# Reading a minibinder's interface with CutA

The target is CutA, a bacterial protein known as the divalent-cation tolerance protein.

Target sequence: MPYVIILVTTSSKEEAEKIGETIVKEKLAASANIIPSIRSFFFWKTKFYDINEALVIFNTRAELWERVKTRITALHSYELPEIIALPIIAGSDKFFNWIEENTLSPSSVSFIPRDKKETGEDRG

The starting design is a helical minibinder of 87 residues: SEKEKEKEVLEEFDDLLAEALNNEEGKKKLAKLLKNPEKLDLLVKAIASSPDAEFWEQISTRVLHKILPPEIVKNFKSKLKEAIKQQ

The site on CutA combines strand residues (Ser40, Phe42, Trp44, Lys47 and Tyr49 through Glu53) with loop residues (Ser11, Lys45 and Ser77 through Glu82). All structures and outcomes here are computed, not measured, so real binding may differ.

Each mutant is made from, and compared with, the best design so far, called the reference. The first reference is the starting design, which has no reliable predicted position on CutA.

## 1. Phe55Leu

What does Phe55Leu, in the binder's fourth helix, do to affinity for CutA?

Result: It leaves predicted affinity about the same. With either the aromatic ring or the smaller leucine, the binder fails to settle in one place, so there are no contacts to compare. The reference stays.

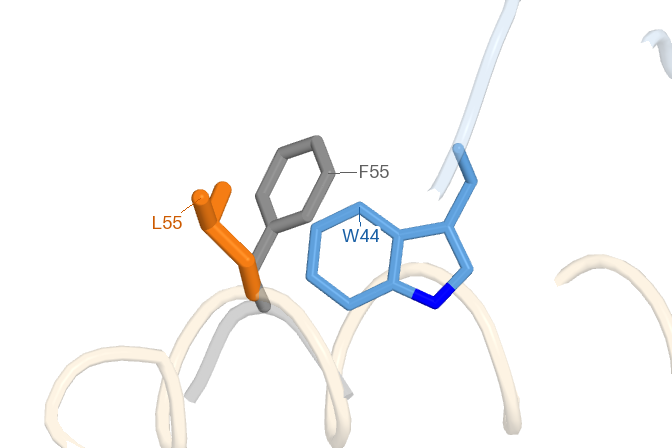
Phe55Leu is shown with target Trp44, with the old side chain gray, the new one orange and target residues blue. The close-ups each come from a single predicted structure, whose polar contacts are dashed; the discussion ignores those that don't recur across predictions.

## 2. Lys77Ile

Does Lys77Ile, in the fifth helix, give better affinity than the reference has?

Result: No, predicted affinity is about equal. Trading a positive charge for a branched hydrocarbon leaves the binder's placement unresolved, and lysine remains.

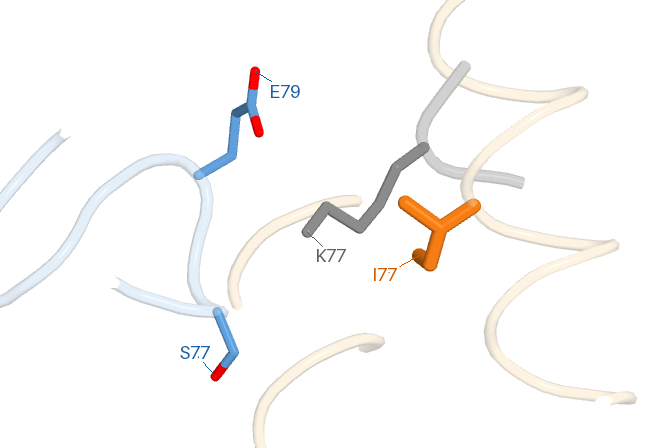
Lys77Ile is shown with target Ser77 and Glu79.

## 3. Ile59Thr

Does the Ile59Thr mutant lose affinity?

Result: Yes, it is predicted to, and isoleucine stays. Neither design docks convincingly, so contacts cannot explain the loss. Threonine's hydroxyl may be unwelcome at a fourth-helix position that prefers hydrocarbon.

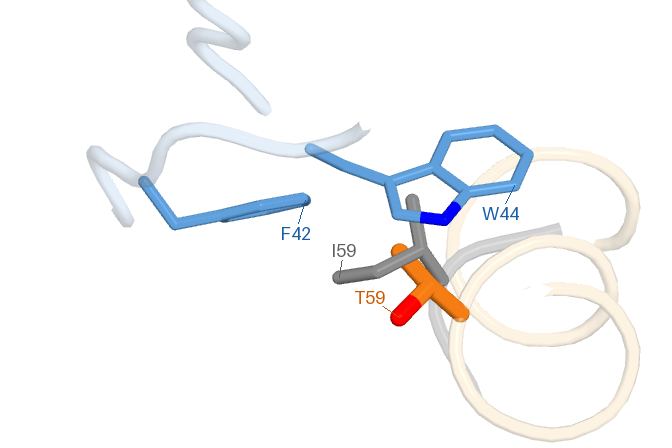
Ile59Thr is shown with target Phe42 and Trp44.

## 4. Glu54Leu

With Glu54Leu, does the binder become less sticky toward CutA?

Result: No, it is predicted to be stickier, and this mutant becomes the reference. A defined binding position emerges, with the new leucine in the fourth helix resting against target Leu80. A nonpolar side chain plausibly suits that neighbor better, and removing an acid may ease repulsion from target Glu79.

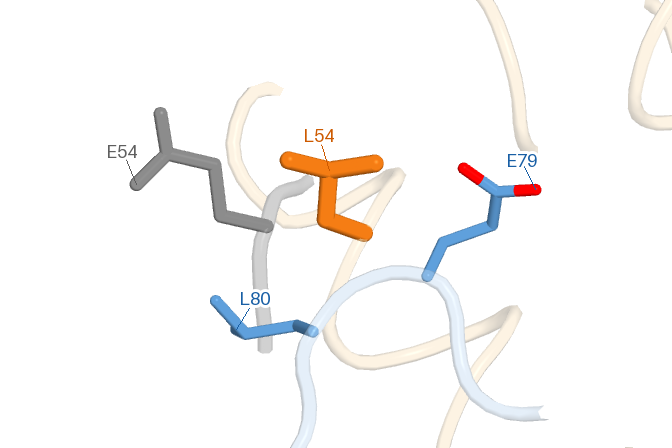
Glu54Leu is shown with target Glu79 and Leu80.

## 5. Trp56Leu

Is binding impaired by Trp56Leu?

Result: Yes, predicted binding is severely impaired. From the fourth helix, the binder's tryptophan lies against target Trp44 and Lys45. With leucine, the complex no longer takes a definite shape, suggesting that the broad ring supplies a surface leucine cannot match. Tryptophan is retained.

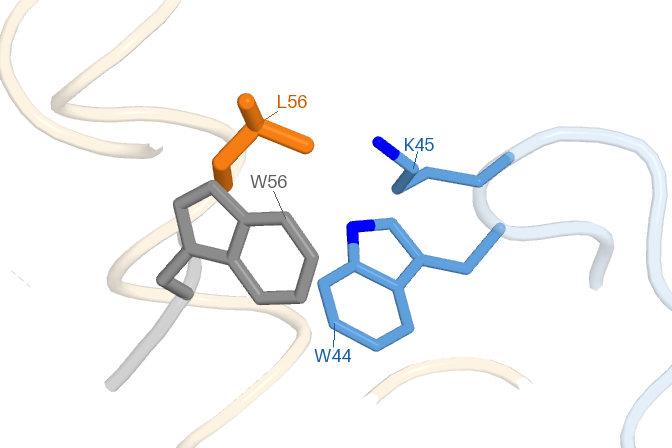
Trp56Leu is shown with target Trp44 and Lys45.

## 6. Leu21Val

What happens to affinity with Leu21Val, in a binder loop?

Result: Predicted affinity falls, so the mutation is dropped. Leucine nestles against target Ile51, whereas the valine mutant has no dependable placement. Valine is probably too short to maintain this hydrophobic contact.

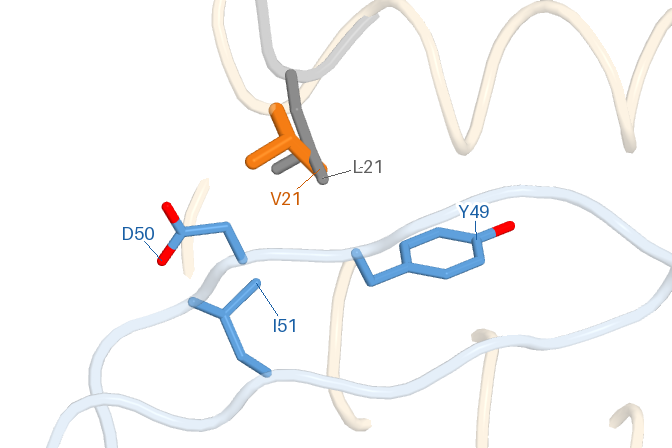
Leu21Val is shown with target Tyr49, Asp50 and Ile51.

## 7. His65Leu

Does His65Leu, in the fourth helix, improve on the reference's affinity?

Result: Yes, predicted affinity is better, and the mutation is adopted. Histidine makes no lasting contact, and leucine only grazes target Ser11, Ser77 and Tyr78. Meanwhile, binder Leu21 gains contact with target Tyr49, and binder Leu54 eases off target Leu80. The benefit may come from a subtle reseating of the binder.

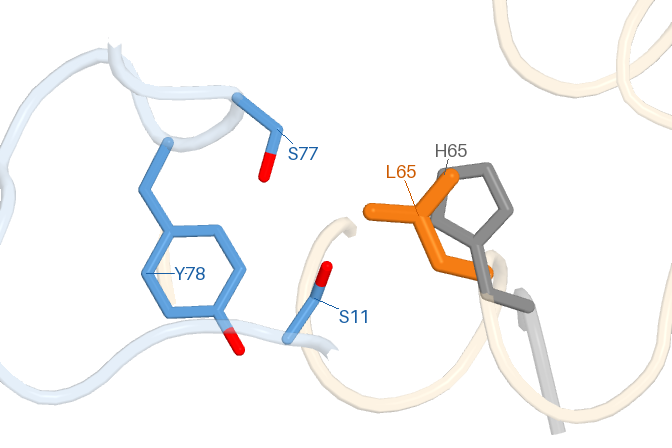
His65Leu is shown with target Ser11, Ser77 and Tyr78.

## 8. Glu57Ala

Does the Glu57Ala mutant give up affinity?

Result: No, predicted affinity is preserved. Both side chains touch target Glu79 from the fourth helix. Binder Thr61 trades contact with target Tyr78 for a hydrogen bond to the target's Glu79 backbone, while binder Arg62 and Leu65 settle against target Glu53 and Ser11, respectively. These shifts bring no net advantage, and the reference stands.

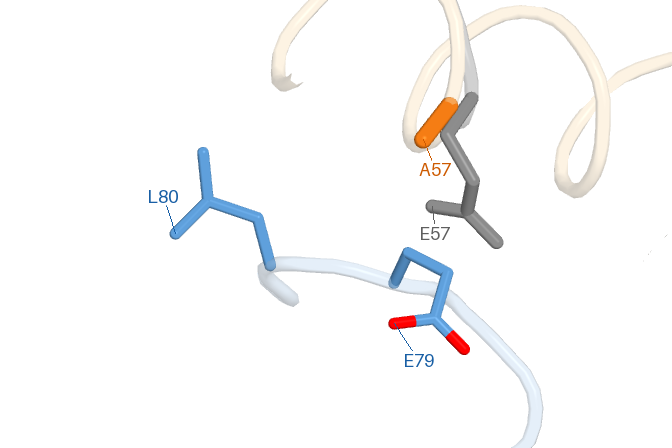
Glu57Ala is shown with target Glu79 and Leu80.

## 9. Ala18Trp

Does Ala18Trp, in the first helix, make the binder less sticky?

Result: No, it is predicted to be about equally sticky. Like alanine, tryptophan sits against target Lys47 and Tyr49, and it adds a hydrogen bond to the backbone of target Phe48. Binder Asp14 and Leu54 also gain contact with target Lys45 and Leu80, respectively. Extra contacts need not mean a better design, and alanine stays.

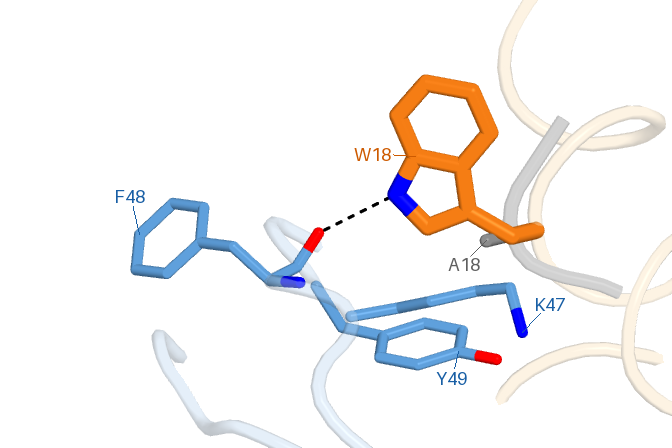
Ala18Trp is shown with target Lys47, Phe48 and Tyr49.

## 10. Gln58Ser

Does Gln58Ser, in the fourth helix, impair binding?

Result: Not at all; predicted binding is enhanced, making this the new reference. Glutamine lies against target Leu80 and hydrogen-bonds to its backbone. Serine keeps both interactions and adds a bond to the backbone of target Glu79. A short polar side chain seems to fit this loop more closely.

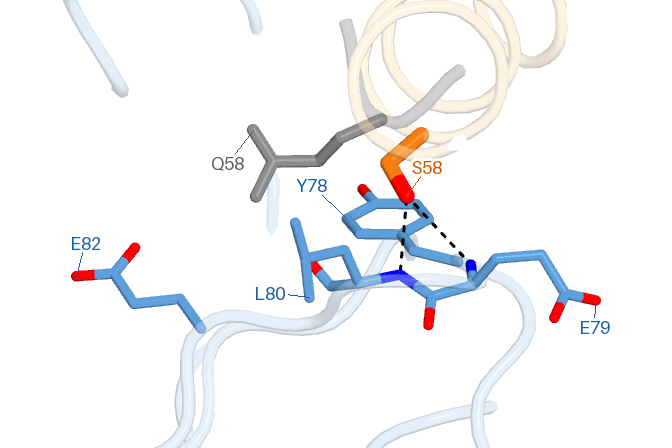
Gln58Ser is shown with target Tyr78, Glu79, Leu80 and Glu82.

## 11. Leu54Ala and Ile59Val

What do Leu54Ala and Ile59Val together do to affinity?

Result: They lower predicted affinity, and neither is kept. Binder position 54 only brushes target Glu79 and Leu80, before and after. Binder position 59 keeps target Trp44 but loses Phe42, and the salt bridge from binder Lys81 to target Glu79 disappears. Both mutations remove nonpolar surface, but this mutant cannot apportion the blame.

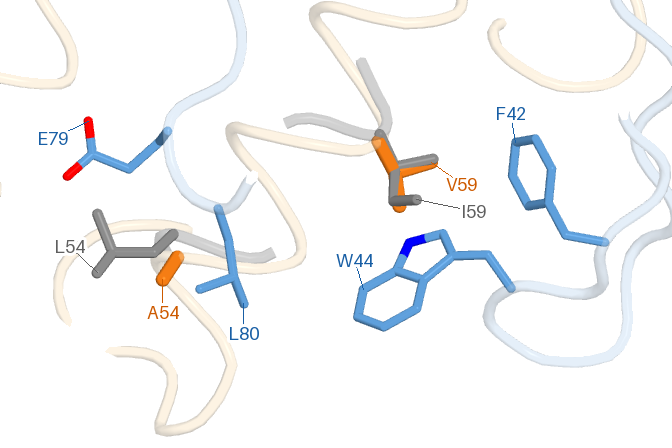
Leu54Ala and Ile59Val are shown with target Phe42, Trp44, Glu79 and Leu80.

## 12. Lys66Asp

Does Lys66Asp, in the fourth helix, give better affinity than the reference?

Result: No, predicted affinity is far poorer, and lysine stays. Lysine runs along target Ile51 and hydrogen-bonds to the backbones of target Ser11 and Asn52. With aspartate, no trustworthy complex forms. A short acid cannot donate those bonds and is probably repelled by nearby target acids.

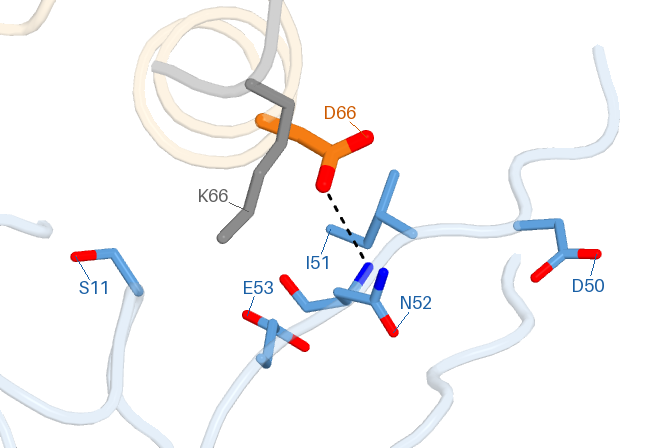
Lys66Asp is shown with target Ser11, Asp50, Ile51, Asn52 and Glu53.

## 13. Leu17Glu

Is affinity lost in the Leu17Glu mutant?

Result: Yes, the predicted loss is large, and the mutation is discarded. Leucine, in the first helix, only skims target Tyr49, while glutamate presses against it and forms a hydrogen bond. Binder Arg62 also gains contact with target Ile51 and Glu53.

However, binder Asp14 and Asp15 lose their salt bridges to target Lys47, and binder Ala18 loses contact with it too; only a new backbone hydrogen bond from Asp14 holds that lysine. The added charge probably unsettles the first helix.

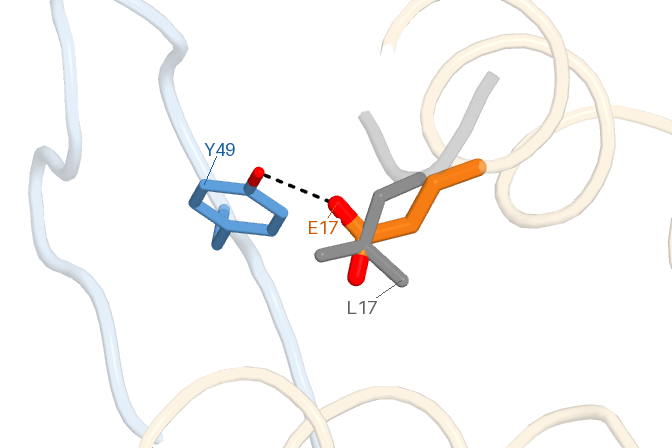
Leu17Glu is shown with target Tyr49.

## 14. Arg62Glu

With Arg62Glu, in the fourth helix, is the binder less sticky?

Result: Yes, it is predicted to be much less sticky, so arginine remains. Arginine lies against target Phe42 and Tyr78 and forms a salt bridge with target Glu53. The glutamate mutant has no well-defined position on CutA, probably because reversing the charge turns attraction into repulsion.

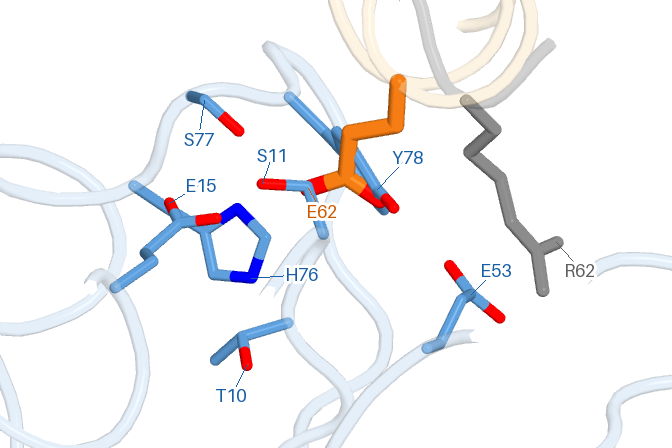
Arg62Glu, laid onto the earlier design's pose, is shown with target Ser11, Glu15, Glu53, His76, Ser77 and Tyr78.

## 15. Ile59Val

Is binding impaired by Ile59Val alone?

Result: No, predicted binding is preserved, and the reference is unchanged. Valine touches target Phe42 and Trp44 just as isoleucine does, and binder Arg62 gains contact with target Ile51. The earlier double mutant's loss therefore seems to require Leu54Ala, alone or in combination. Since similarly sized threonine fared worse in the starting design, nonpolar character may matter more here than length.

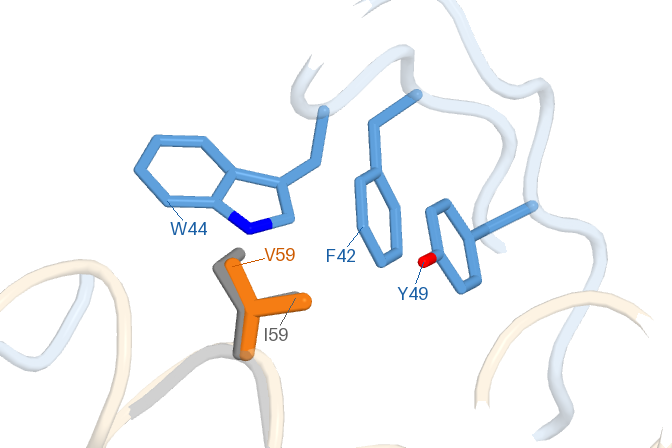
Ile59Val is shown with target Phe42, Trp44 and Tyr49.

## 16. Phe55Leu and Glu57Ala

How does affinity respond to Phe55Leu combined with Glu57Ala?

Result: Predicted affinity rises greatly, and both mutations enter the reference. Leucine keeps phenylalanine's contacts with target Trp44 and Leu80. Alanine still touches target Glu79, giving up a hydrogen bond to its backbone but removing a nearby like charge.

Around target Glu79, binder Thr61 gains a hydrogen bond, binder Ser58 swaps its hydrogen bond for close contact, and binder Lys81 loses its salt bridge. Binder Arg62 gains target Ile51, while binder Asp52 leaves target Trp44. Relieved repulsion may contribute, but each mutation was neutral alone in an earlier design, so neither can claim the credit.

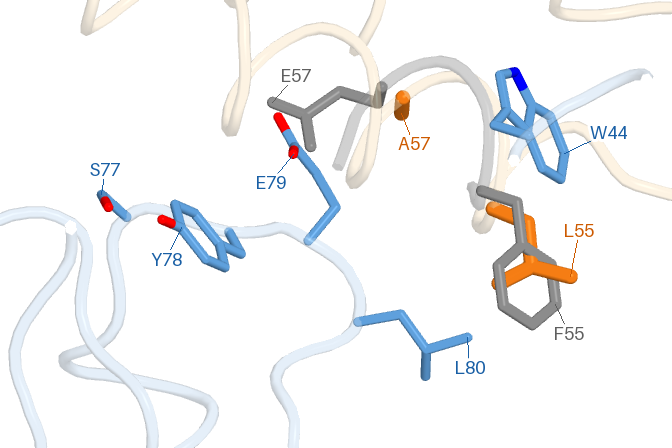
Phe55Leu and Glu57Ala are shown with target Trp44, Ser77, Tyr78, Glu79 and Leu80.

## 17. Lys66Arg

Does Lys66Arg offer better affinity than the reference?

Result: No, predicted affinity is about equal, and lysine is kept. Arginine preserves the contact with target Ile51 and the bonds to the target's Ser11 and Asn52 backbones. It also rests on Ser11 and hydrogen-bonds to target Tyr78. Given aspartate's poor showing, a long, positively charged hydrogen-bond donor appears to be what counts.

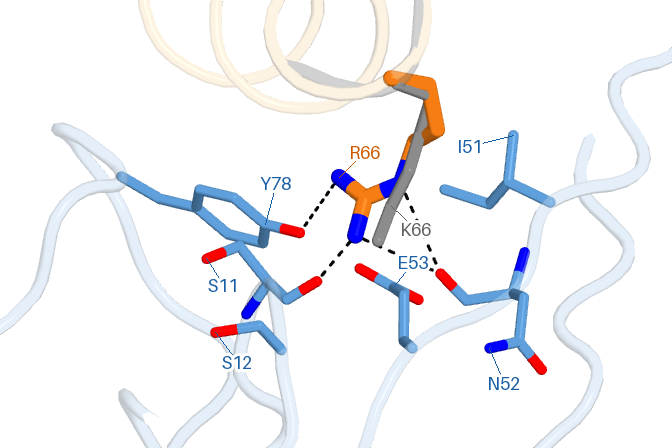
Lys66Arg is shown with target Ser11, Ser12, Ile51, Asn52, Glu53 and Tyr78.

## 18. Gly26Ala and Ile84Arg

Does the mutant with Gly26Ala and Ile84Arg lose affinity?

Result: No, it gains predicted affinity and becomes the reference. Binder position 26, in the second helix, has no persistent target contact either way. In the fifth helix, isoleucine has none either, and arginine just reaches target Glu79. These contacts explain little. Alanine may steady its helix and arginine may complement the acidic loop, but their effects cannot be separated.

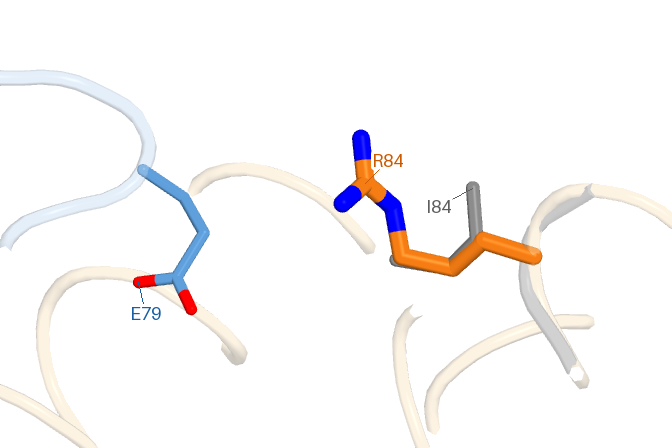
Ile84Arg is shown with target Glu79.

## What CutA wants from a binder

This last reference is the best design overall, with a confidently modelled interface and far better predicted binding than the start. It carries Gly26Ala, Glu54Leu, Phe55Leu, Glu57Ala, Gln58Ser, His65Leu and Ile84Arg.

Final sequence: SEKEKEKEVLEEFDDLLAEALNNEEAKKKLAKLLKNPEKLDLLVKAIASSPDALLWASISTRVLLKILPPEIVKNFKSKLKEARKQQ

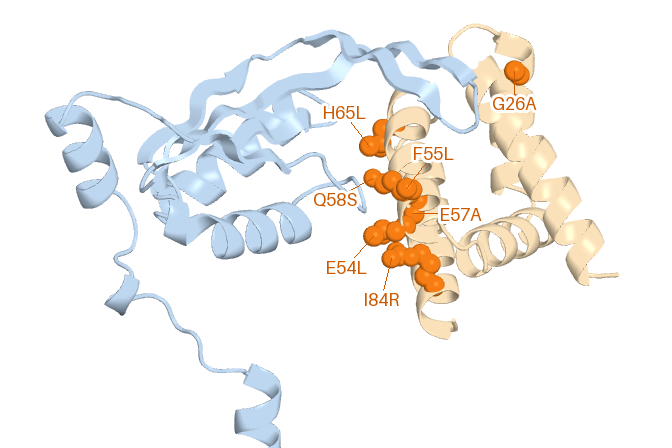
The final complex shows CutA in pale blue and the binder in pale orange, with side chains changed from the start as orange spheres.

The predictions favor an interface carried by the binder's fourth helix. It needs nonpolar side chains at 54, 55 and 59 to cover target Phe42, Trp44 and Leu80, and a large aromatic at 56 against target Trp44 and Lys45. Small, uncharged residues at binder positions 57 and 58 suit the target's Glu79 loop, and leucine is preferred to histidine at 65.

Long positive side chains are favored further along. Binder Arg62 pairs with target Glu53 and Glu82, and lysine or arginine at 66 reaches the target backbone. Binder Lys77, dispensable in the poorly placed starting design, ends up paired with target Glu79. On the other flank, binder Asp14 and Asp15 hold target Lys47, while binder Leu21 covers target Tyr49 and Ile51.

In the binder, the predictions argue against acids at 17, 54, 62 and 66, a polar residue at 59, and smaller side chains at 21 and 56.